# Fitting a minibinder to an Xcc1710-like domain

A phenylalanine on a target loop lies against the binder's first helix, in a site that mixes hydrophobic and charged side chains. The target is an Xcc1710-like domain-containing protein from Chromatiaceae, and its partner is a 71-residue minibinder.

Target sequence: MKFAQTEDADSNRVQGYGPQGTQIRDRRYTHALLVSAERLDPDWGPARAEALTPEHIAALLEGDPQVIVIGTGARQVFPDPAVYREAIARGVGVEFMDTGAACRTFNILLAEDRRVVAGLLPY

Starting binder sequence: SREEELIRVKGRLFEIIAKFPESPLGEALLAAMFTGKFSEKAIKRAFEVPDDIKDEKEFEEAAKELIELLQ

A model of the two together, with the target as the first chain:
């Protein structure tokens, strides 16, 4: 039996996104989602970017990624710098964009074997 | 600060790139943004791309220029 999809670094590739949710593998996620090559946490974050906290960012920084990509919903939001100060202090890239752009960016970086973690807020 | 400014500049470009999901130059520009460095020249050029750009050829010409500036 072959488990390539669940054991492959590319298995957490985002296959679809939109107001109805984010699709990864055979599941659709409608809440804030943490995803990387190795992790998928459907209970990670808030419903809206304005509620992002330093603790949410700290969860994305676990595993010492090279970059964290944050999808802020239907529109791009830049939170108060205090929220992401730890990422700056560690020298980890932190990038904010709408969730659709974040899904595409995550897929590209994952395909390039970069240590990327995405925090994807719903639409 | 400089880090905050770069986050905003890159964020703006990520939003523009997302409007052209079929463009290989959009993907190339996105990748270059993670390997290249934003000089003052690259930052200025990035701000010249209209936020409401709709013409894919116009976008791709800007993307080519930005990729060169990020090298």
């Amino acid at each position: 039996m072959k488990f390539a999809q669940t054991e492959d670094a590319d298995s957490n590739r985002v296959q679809g996104y939109g107001p109805q949710g984010t699709q990864i593998r055979d599941r659709r996620y409608t809440h804030a989602l943490l995803v990387s090559a190795e992790r998928l946490d459907p209970d990670w974050g808030p419903a809206r970017a304005e509620a992002l906290t330093p603790e949410h960012i700290a969860a994305l920084l676990e595993g010492d990624p090279q970059v964290i990509v944050i999808g802020t919903g239907a529109r791009q939001v830049f939170p108060d710098p205090a929220v992401y100060r730890e990422a700056i202090a560690r020298g980890v890239g932190v990038e904010f964009m709408d969730t659709g752009a974040a899904c595409r960016t995550f897929n590209i970086l994952l395909a390039e074997d970069r240590r990327v973690v995405a925090g994807l807020l719903p639409y | 600060s400089r880090e905050e400014e770069l986050i905003r500049v890159k964020g703006r470009l990520f939003e523009i790139i997302a409007k052209f999901p079929e463009s290989p130059l959009g993907e190339a520009l996105l990748a270059a943004m993670f390997t290249g460095k934003f000089s003052e020249k690259a930052i200025k050029r990035a701000f010249e791309v209209p936020d409401d750009i709709k013409d894919e050829k116009e976008f791709e010409e800007a993307a080519k220029e930005l990729i060169e500036l990020l090298q």

All structures and effects on binding described here are computed, not measured. Each variant is built on, and compared with, the best design so far, called the template. Substitutions are always in the binder.

## Helix 1 and its neighbours

Is binding to the target preserved, improved, or reduced following Lys10Asp and Glu27Met?

Prediction: Reduced. In the template, Lys10 on helix 1 forms a salt bridge with the target's Glu95, while Glu27 on helix 2 only grazes the target's Ile108. The variant has no reliable modelled placement. Facing Glu95 with another negative charge is the likelier cause, although the two substitutions are not tested separately.

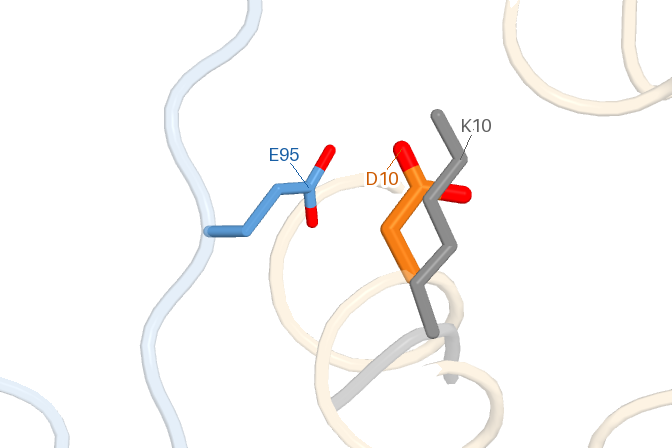
Lys10Asp beside target Glu95, with the old side chain gray, the new one orange and the target blue. Here and below, any dashes link polar atoms that lie close in one sampled model; only those that persist from model to model count as bonds in the text.

How does Arg8Thr change affinity for the target?

Prediction: Probably leaves it unchanged. Arg8 on helix 1 rests against the target's loop phenylalanine, Phe78, which the shorter threonine hardly reaches. That packing seems to contribute little. With nothing gained, the template keeps arginine.

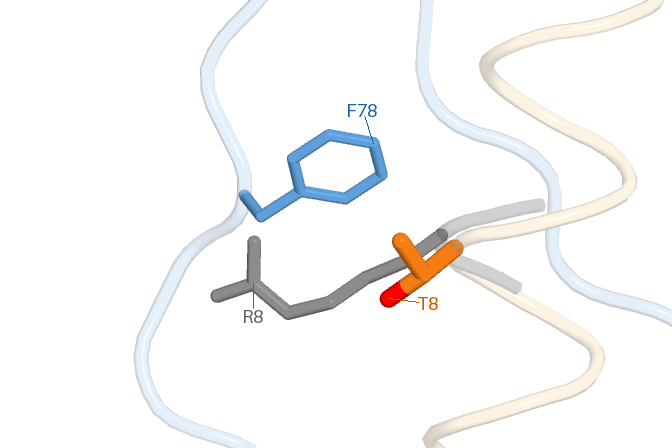
Arg8Thr beside target Phe78.

Would the Gly11Ala variant hurt the binder's grip on the target?

Prediction: Yes, it is expected to weaken binding. Gly11 on helix 1 makes a backbone hydrogen bond to the target's Gln76, and with alanine the binding arrangement becomes uncertain. Glycine lets a helix approach another surface closely, so even a methyl group may crowd this spot.

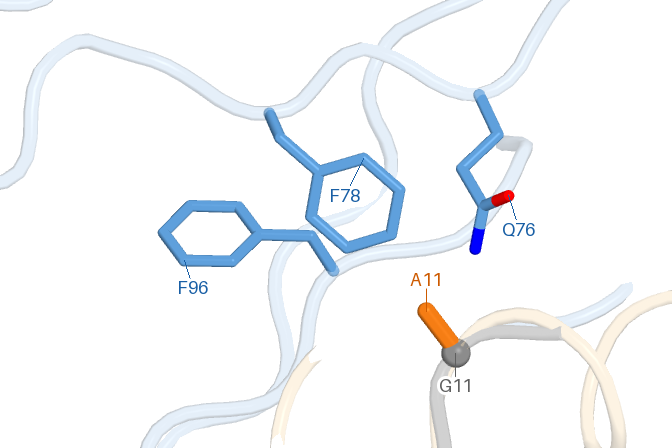
Gly11Ala laid onto the template's pose, with target Gln76, Phe78 and Phe96.

## Around the target's helical face

Is binding preserved, improved, or reduced following Ala18Trp and Leu30Asn?

Prediction: Greatly reduced. Ala18 on helix 1 sits against the target's Ala101, and Leu30 on helix 2 against its Ile108. No dependable complex emerges for the variant. Tryptophan may be too bulky for the first site and asparagine too polar for the second, but their shares of the loss are unknown.

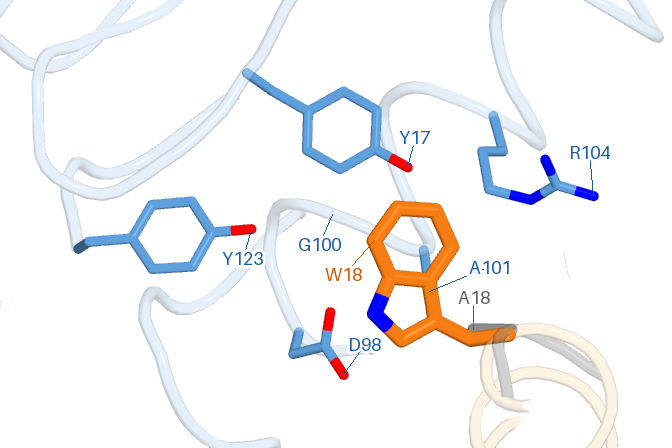
Ala18Trp laid onto the template's pose, with target residues including Asp98, Ala101 and Arg104.

How does Ala31His change affinity?

Prediction: Probably leaves it unchanged. Ala31 on helix 2 scarcely meets the target's Glu112, whereas histidine lies against it and forms a hydrogen bond. The bond may only repay the cost of stripping water from both polar groups. Alanine stays.

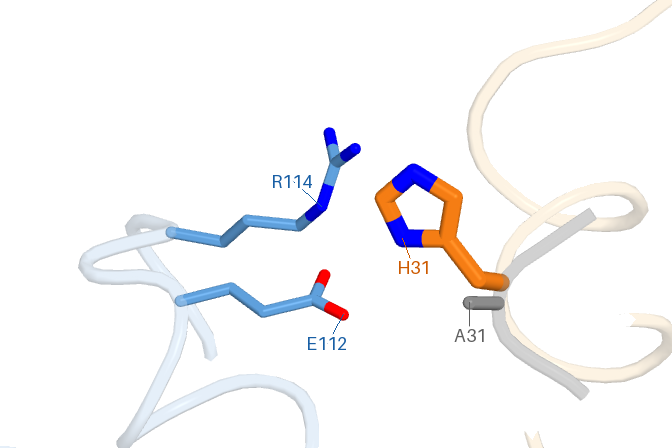
Ala31His with target Glu112 and Arg114.

Would Glu15Gly together with Glu27Asp hurt the binder's grip?

Prediction: No, binding should hold steady. Glu15 on helix 1 leans on the target's Gln76 and hydrogen-bonds to the backbone of its Asp98, but also brings a negative charge near that aspartate. Glycine gives up both bond and repulsion, and just brushes Gln76. Meanwhile, the binder's Asp27 gains a salt bridge to the target's Arg104. Gains and losses may cancel, and neither substitution is kept.

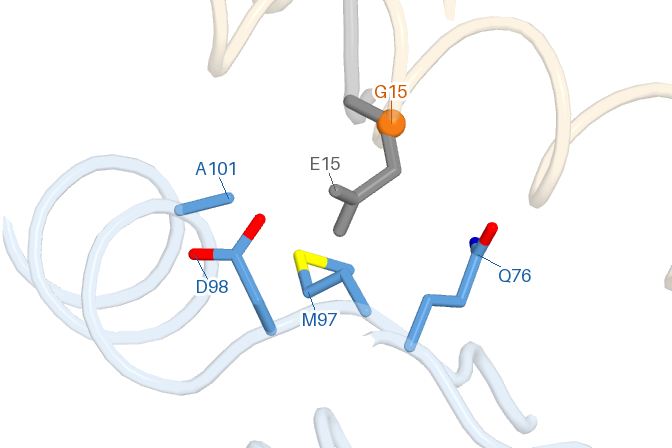
Glu15Gly with target Gln76, Met97, Asp98 and Ala101.

## The close-packed surfaces

Is binding preserved, improved, or reduced following Ile7Leu?

Prediction: Greatly reduced. Ile7 on helix 1 nestles among the target's Phe78, Tyr84, Val94 and Phe96. Leucine has the same size and similar hydrophobicity, yet the variant cannot be placed with confidence. Its side chain branches one carbon farther from the backbone, which suggests that this pocket is selective about shape.

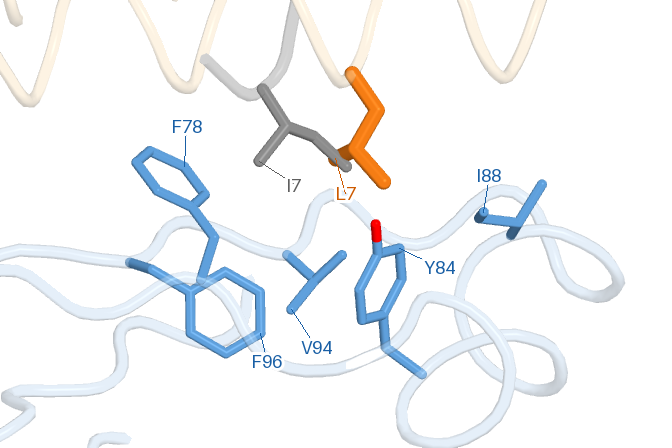
Ile7Leu among target Phe78, Tyr84, Ile88, Val94 and Phe96.

How does Gly11Asn change affinity?

Prediction: Probably lowers it sharply. The close approach of Gly11 to the target's Gln76 gives way to a poorly defined complex. Asparagine can form hydrogen bonds, but it needs room to do so. It is larger than alanine and costs more, consistent with a lack of space here.

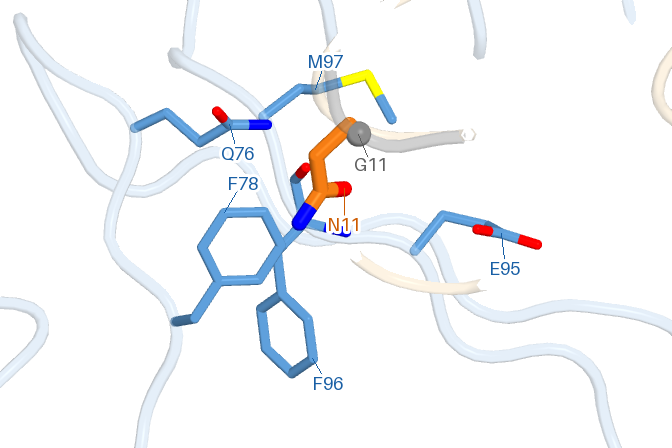
Gly11Asn laid onto the template's pose, with target Gln76, Phe78, Glu95, Phe96 and Met97.

Would Glu3Tyr together with Phe34Glu hurt the binder's grip?

Prediction: Yes, modelled binding weakens severely. Glu3, early in helix 1, contacts the target's Ile88, while Phe34 on helix 2 covers its Val67 and Leu109. The variant finds no convincing fit. A carboxylate is a poor replacement for an aromatic ring against hydrophobic side chains, which could explain the loss, though the tyrosine may also contribute.

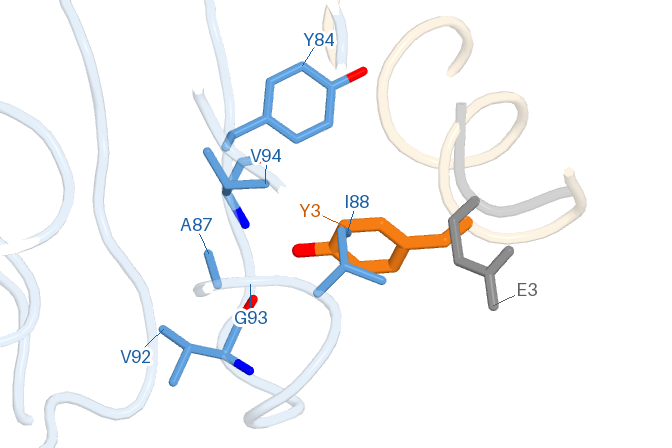
Glu3Tyr laid onto the template's pose, with target residues including Tyr84, Ile88 and Val94.

Is binding preserved, improved, or reduced following Glu4Asp and Phe14Arg?

Prediction: Reduced. On helix 1, Glu4 touches the target's Pro81, and Phe14 lies across the target's strand residues Glu95 and Met97. The new contacts are too uncertain to read. Aspartate shortens the reach at one site and arginine replaces a nonpolar ring at the other, so either could matter.

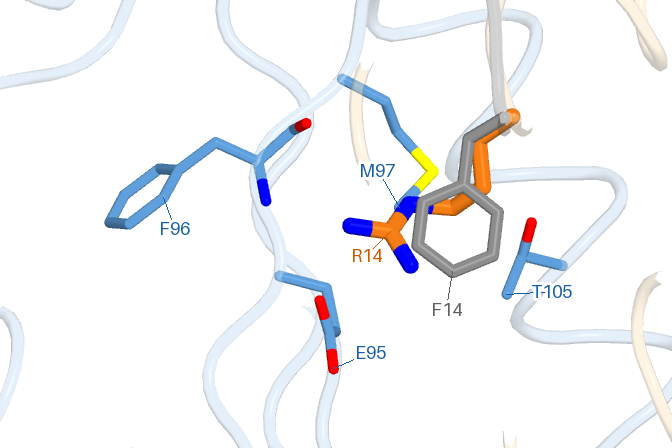
Phe14Arg laid onto the template's pose, with target Glu95, Phe96, Met97 and Thr105.

How does Leu30His change affinity?

Prediction: Probably lowers it. Leu30 gives the target's Ile108 an aliphatic partner, and with histidine the binder has no settled position. A polar ring probably suits this surface less well. The earlier variant containing Leu30Asn agrees, but here the position is tested alone.

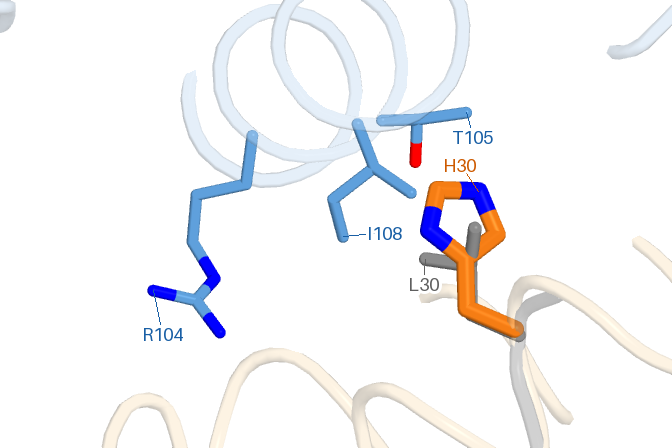
Leu30His laid onto the template's pose, with target Arg104, Thr105 and Ile108.

## Near the target's Glu95 and Asp98

Would Glu15Gln together with Glu27Lys hurt the binder's grip?

Prediction: No, it is expected to improve greatly. Gln15 keeps glutamate's contact with the target's Gln76 and its hydrogen bond to the Asp98 backbone. It also packs against the target's Met97, and its neutral amide makes a further hydrogen bond to Asp98, where like charges previously met. Lys27, like the glutamate before it, only skims the target's Ile108. The contacts point to position 15, although this pair alone cannot prove it. Both substitutions enter the template.

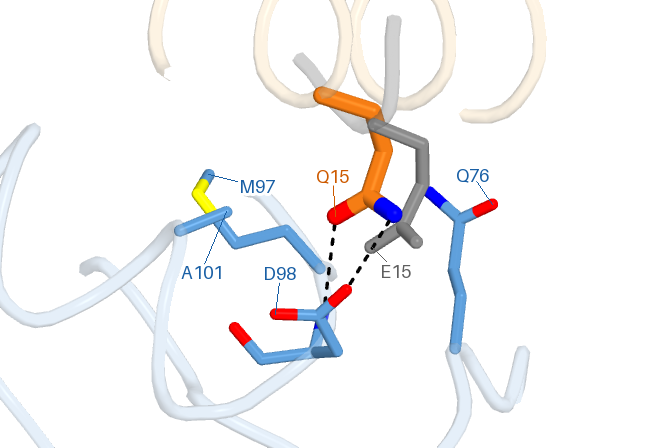
Glu15Gln with target Gln76, Met97, Asp98 and Ala101.

Is binding preserved, improved, or reduced following Lys10Arg?

Prediction: Improved. Both side chains lie against the target's Glu95 and form a salt bridge with it, so the contacts do not explain the gain. Arginine's broad guanidinium group may simply meet the carboxylate with better geometry. Arg10 joins Gln15 and Lys27 in the template.

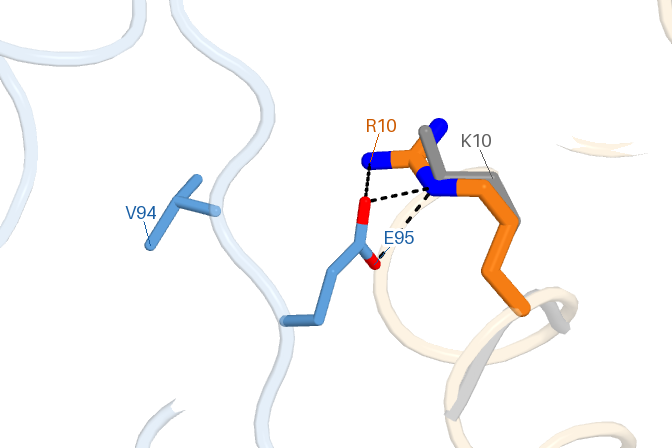
Lys10Arg with target Val94 and Glu95.

How does the reversion Gln15Glu change affinity?

Prediction: Probably lowers it sharply. Glutamate still contacts the target's Gln76, Met97 and Asp98 backbone, but the additional hydrogen bond to Asp98 is replaced by a meeting of negative charges. Since the binder's Arg10 and Lys27 remain, this variant isolates the value of Gln15. The shapes are nearly identical, so charge and hydrogen bonding are the likely causes. The template keeps glutamine.

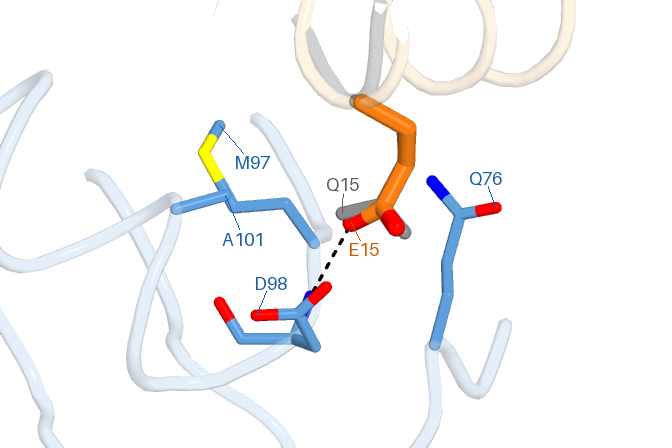
Gln15Glu with target Gln76, Met97, Asp98 and Ala101.

Would the Gln15Ala variant hurt the binder's grip?

Prediction: Yes, it should weaken binding. Alanine loses the hydrogen bonds to the target's Asp98 and only brushes its Met97, Ala101 and Thr105. Other contacts shift too. The backbone bond from the binder's Gly11 moves from target Gln76 to Glu95, and the binder's Pro21 meets target Ile108. The binder's Phe14 and Ala18 lose their packing with target Met97 and Ala101, respectively. Glutamine therefore seems to offer more than neutrality, perhaps holding helix 1 in position.

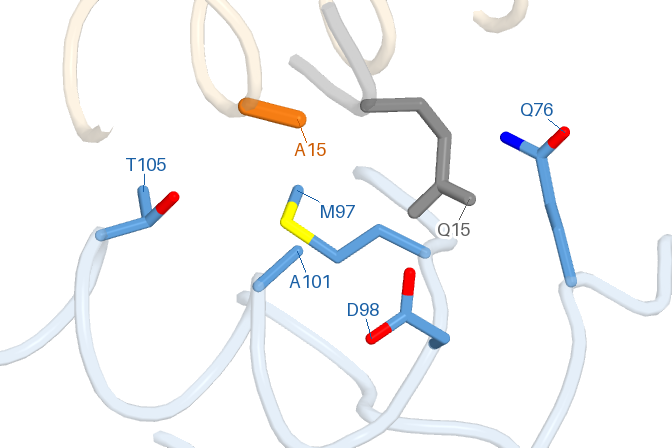
Gln15Ala with target Gln76, Met97, Asp98, Ala101 and Thr105.

Is binding preserved, improved, or reduced following Phe14Arg alone?

Prediction: Greatly reduced. In this template, Phe14 spans the target's Glu95, Met97 and Thr105, and arginine leaves no trustworthy bound arrangement. A positive charge near Glu95 might look attractive, but it apparently cannot replace the ring's packing. The substitution is thus harmful without Glu4Asp, at least in this background.

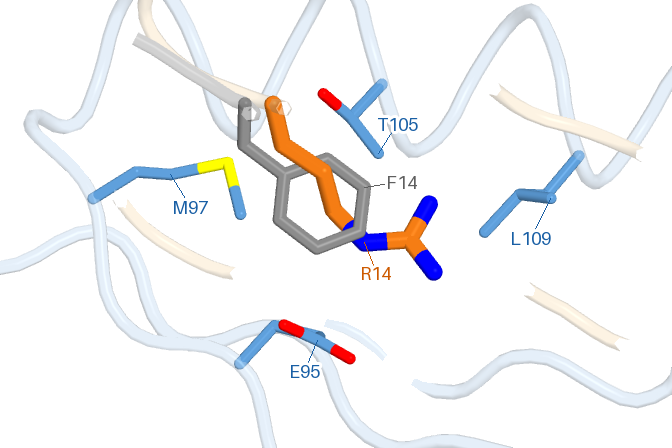
Phe14Arg with target Glu95, Met97, Thr105 and Leu109.

## The loop between binder helices 1 and 2

How does Glu22Asp change affinity?

Prediction: Probably leaves it unchanged. Neither side chain makes lasting contact with the target from this loop, and the charge is conserved, so little effect is to be expected. The template keeps Glu22.

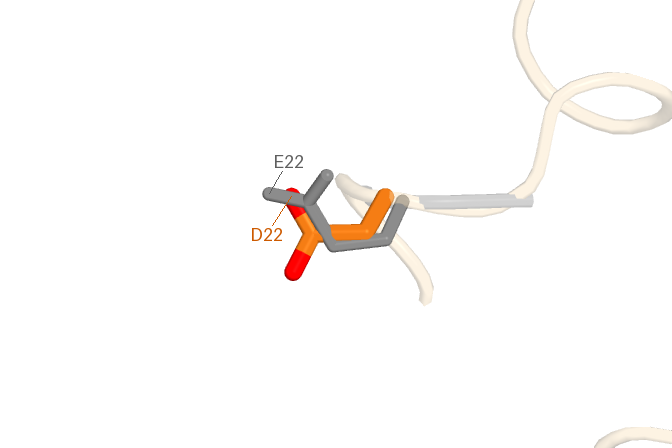
Glu22Asp, with no target residue close enough to be drawn.

## What the target wants from a binder

The best design carries Lys10Arg, Glu15Gln and Glu27Lys. It has a confidently modelled interface and is predicted to bind far better than the starting design.

Final binder sequence: SREEELIRVRGRLFQIIAKFPESPLGKALLAAMFTGKFSEKAIKRAFEVPDDIKDEKEFEEAAKELIELLQ

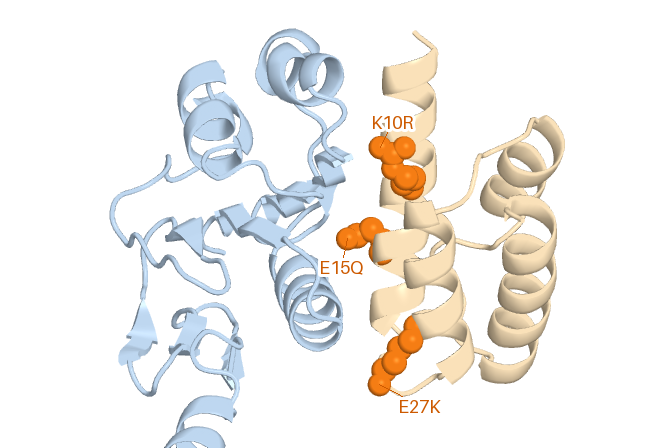
The whole final complex, with the target pale blue, the binder pale orange and side chains that differ from the start as orange spheres.

The predictions favor a closely fitted helix 1: isoleucine at position 7 for the target's aromatic-rich pocket, glycine at 11 beside its Gln76, and phenylalanine at 14 over its Glu95 and Met97. On helix 2, they favor leucine at 30 against the target's Ile108 and Leu109. A small residue at 18 and a hydrophobic ring at 34 also look worth keeping, though that evidence comes only from paired substitutions.

The predicted gains lie opposite the target's acidic residues. Glu95 favors a positive partner at binder position 10, with arginine ahead of lysine. Asp98 favors glutamine at 15, a neutral hydrogen-bond donor long enough to reach it. Binder positions 8, 22 and 31 tolerate the substitutions tried, and Lys27 has no demonstrated benefit of its own.

The predictions argue against negative charge facing those acids, added bulk at position 11, altered branching at 7, and polar or charged replacements at 14 and 30.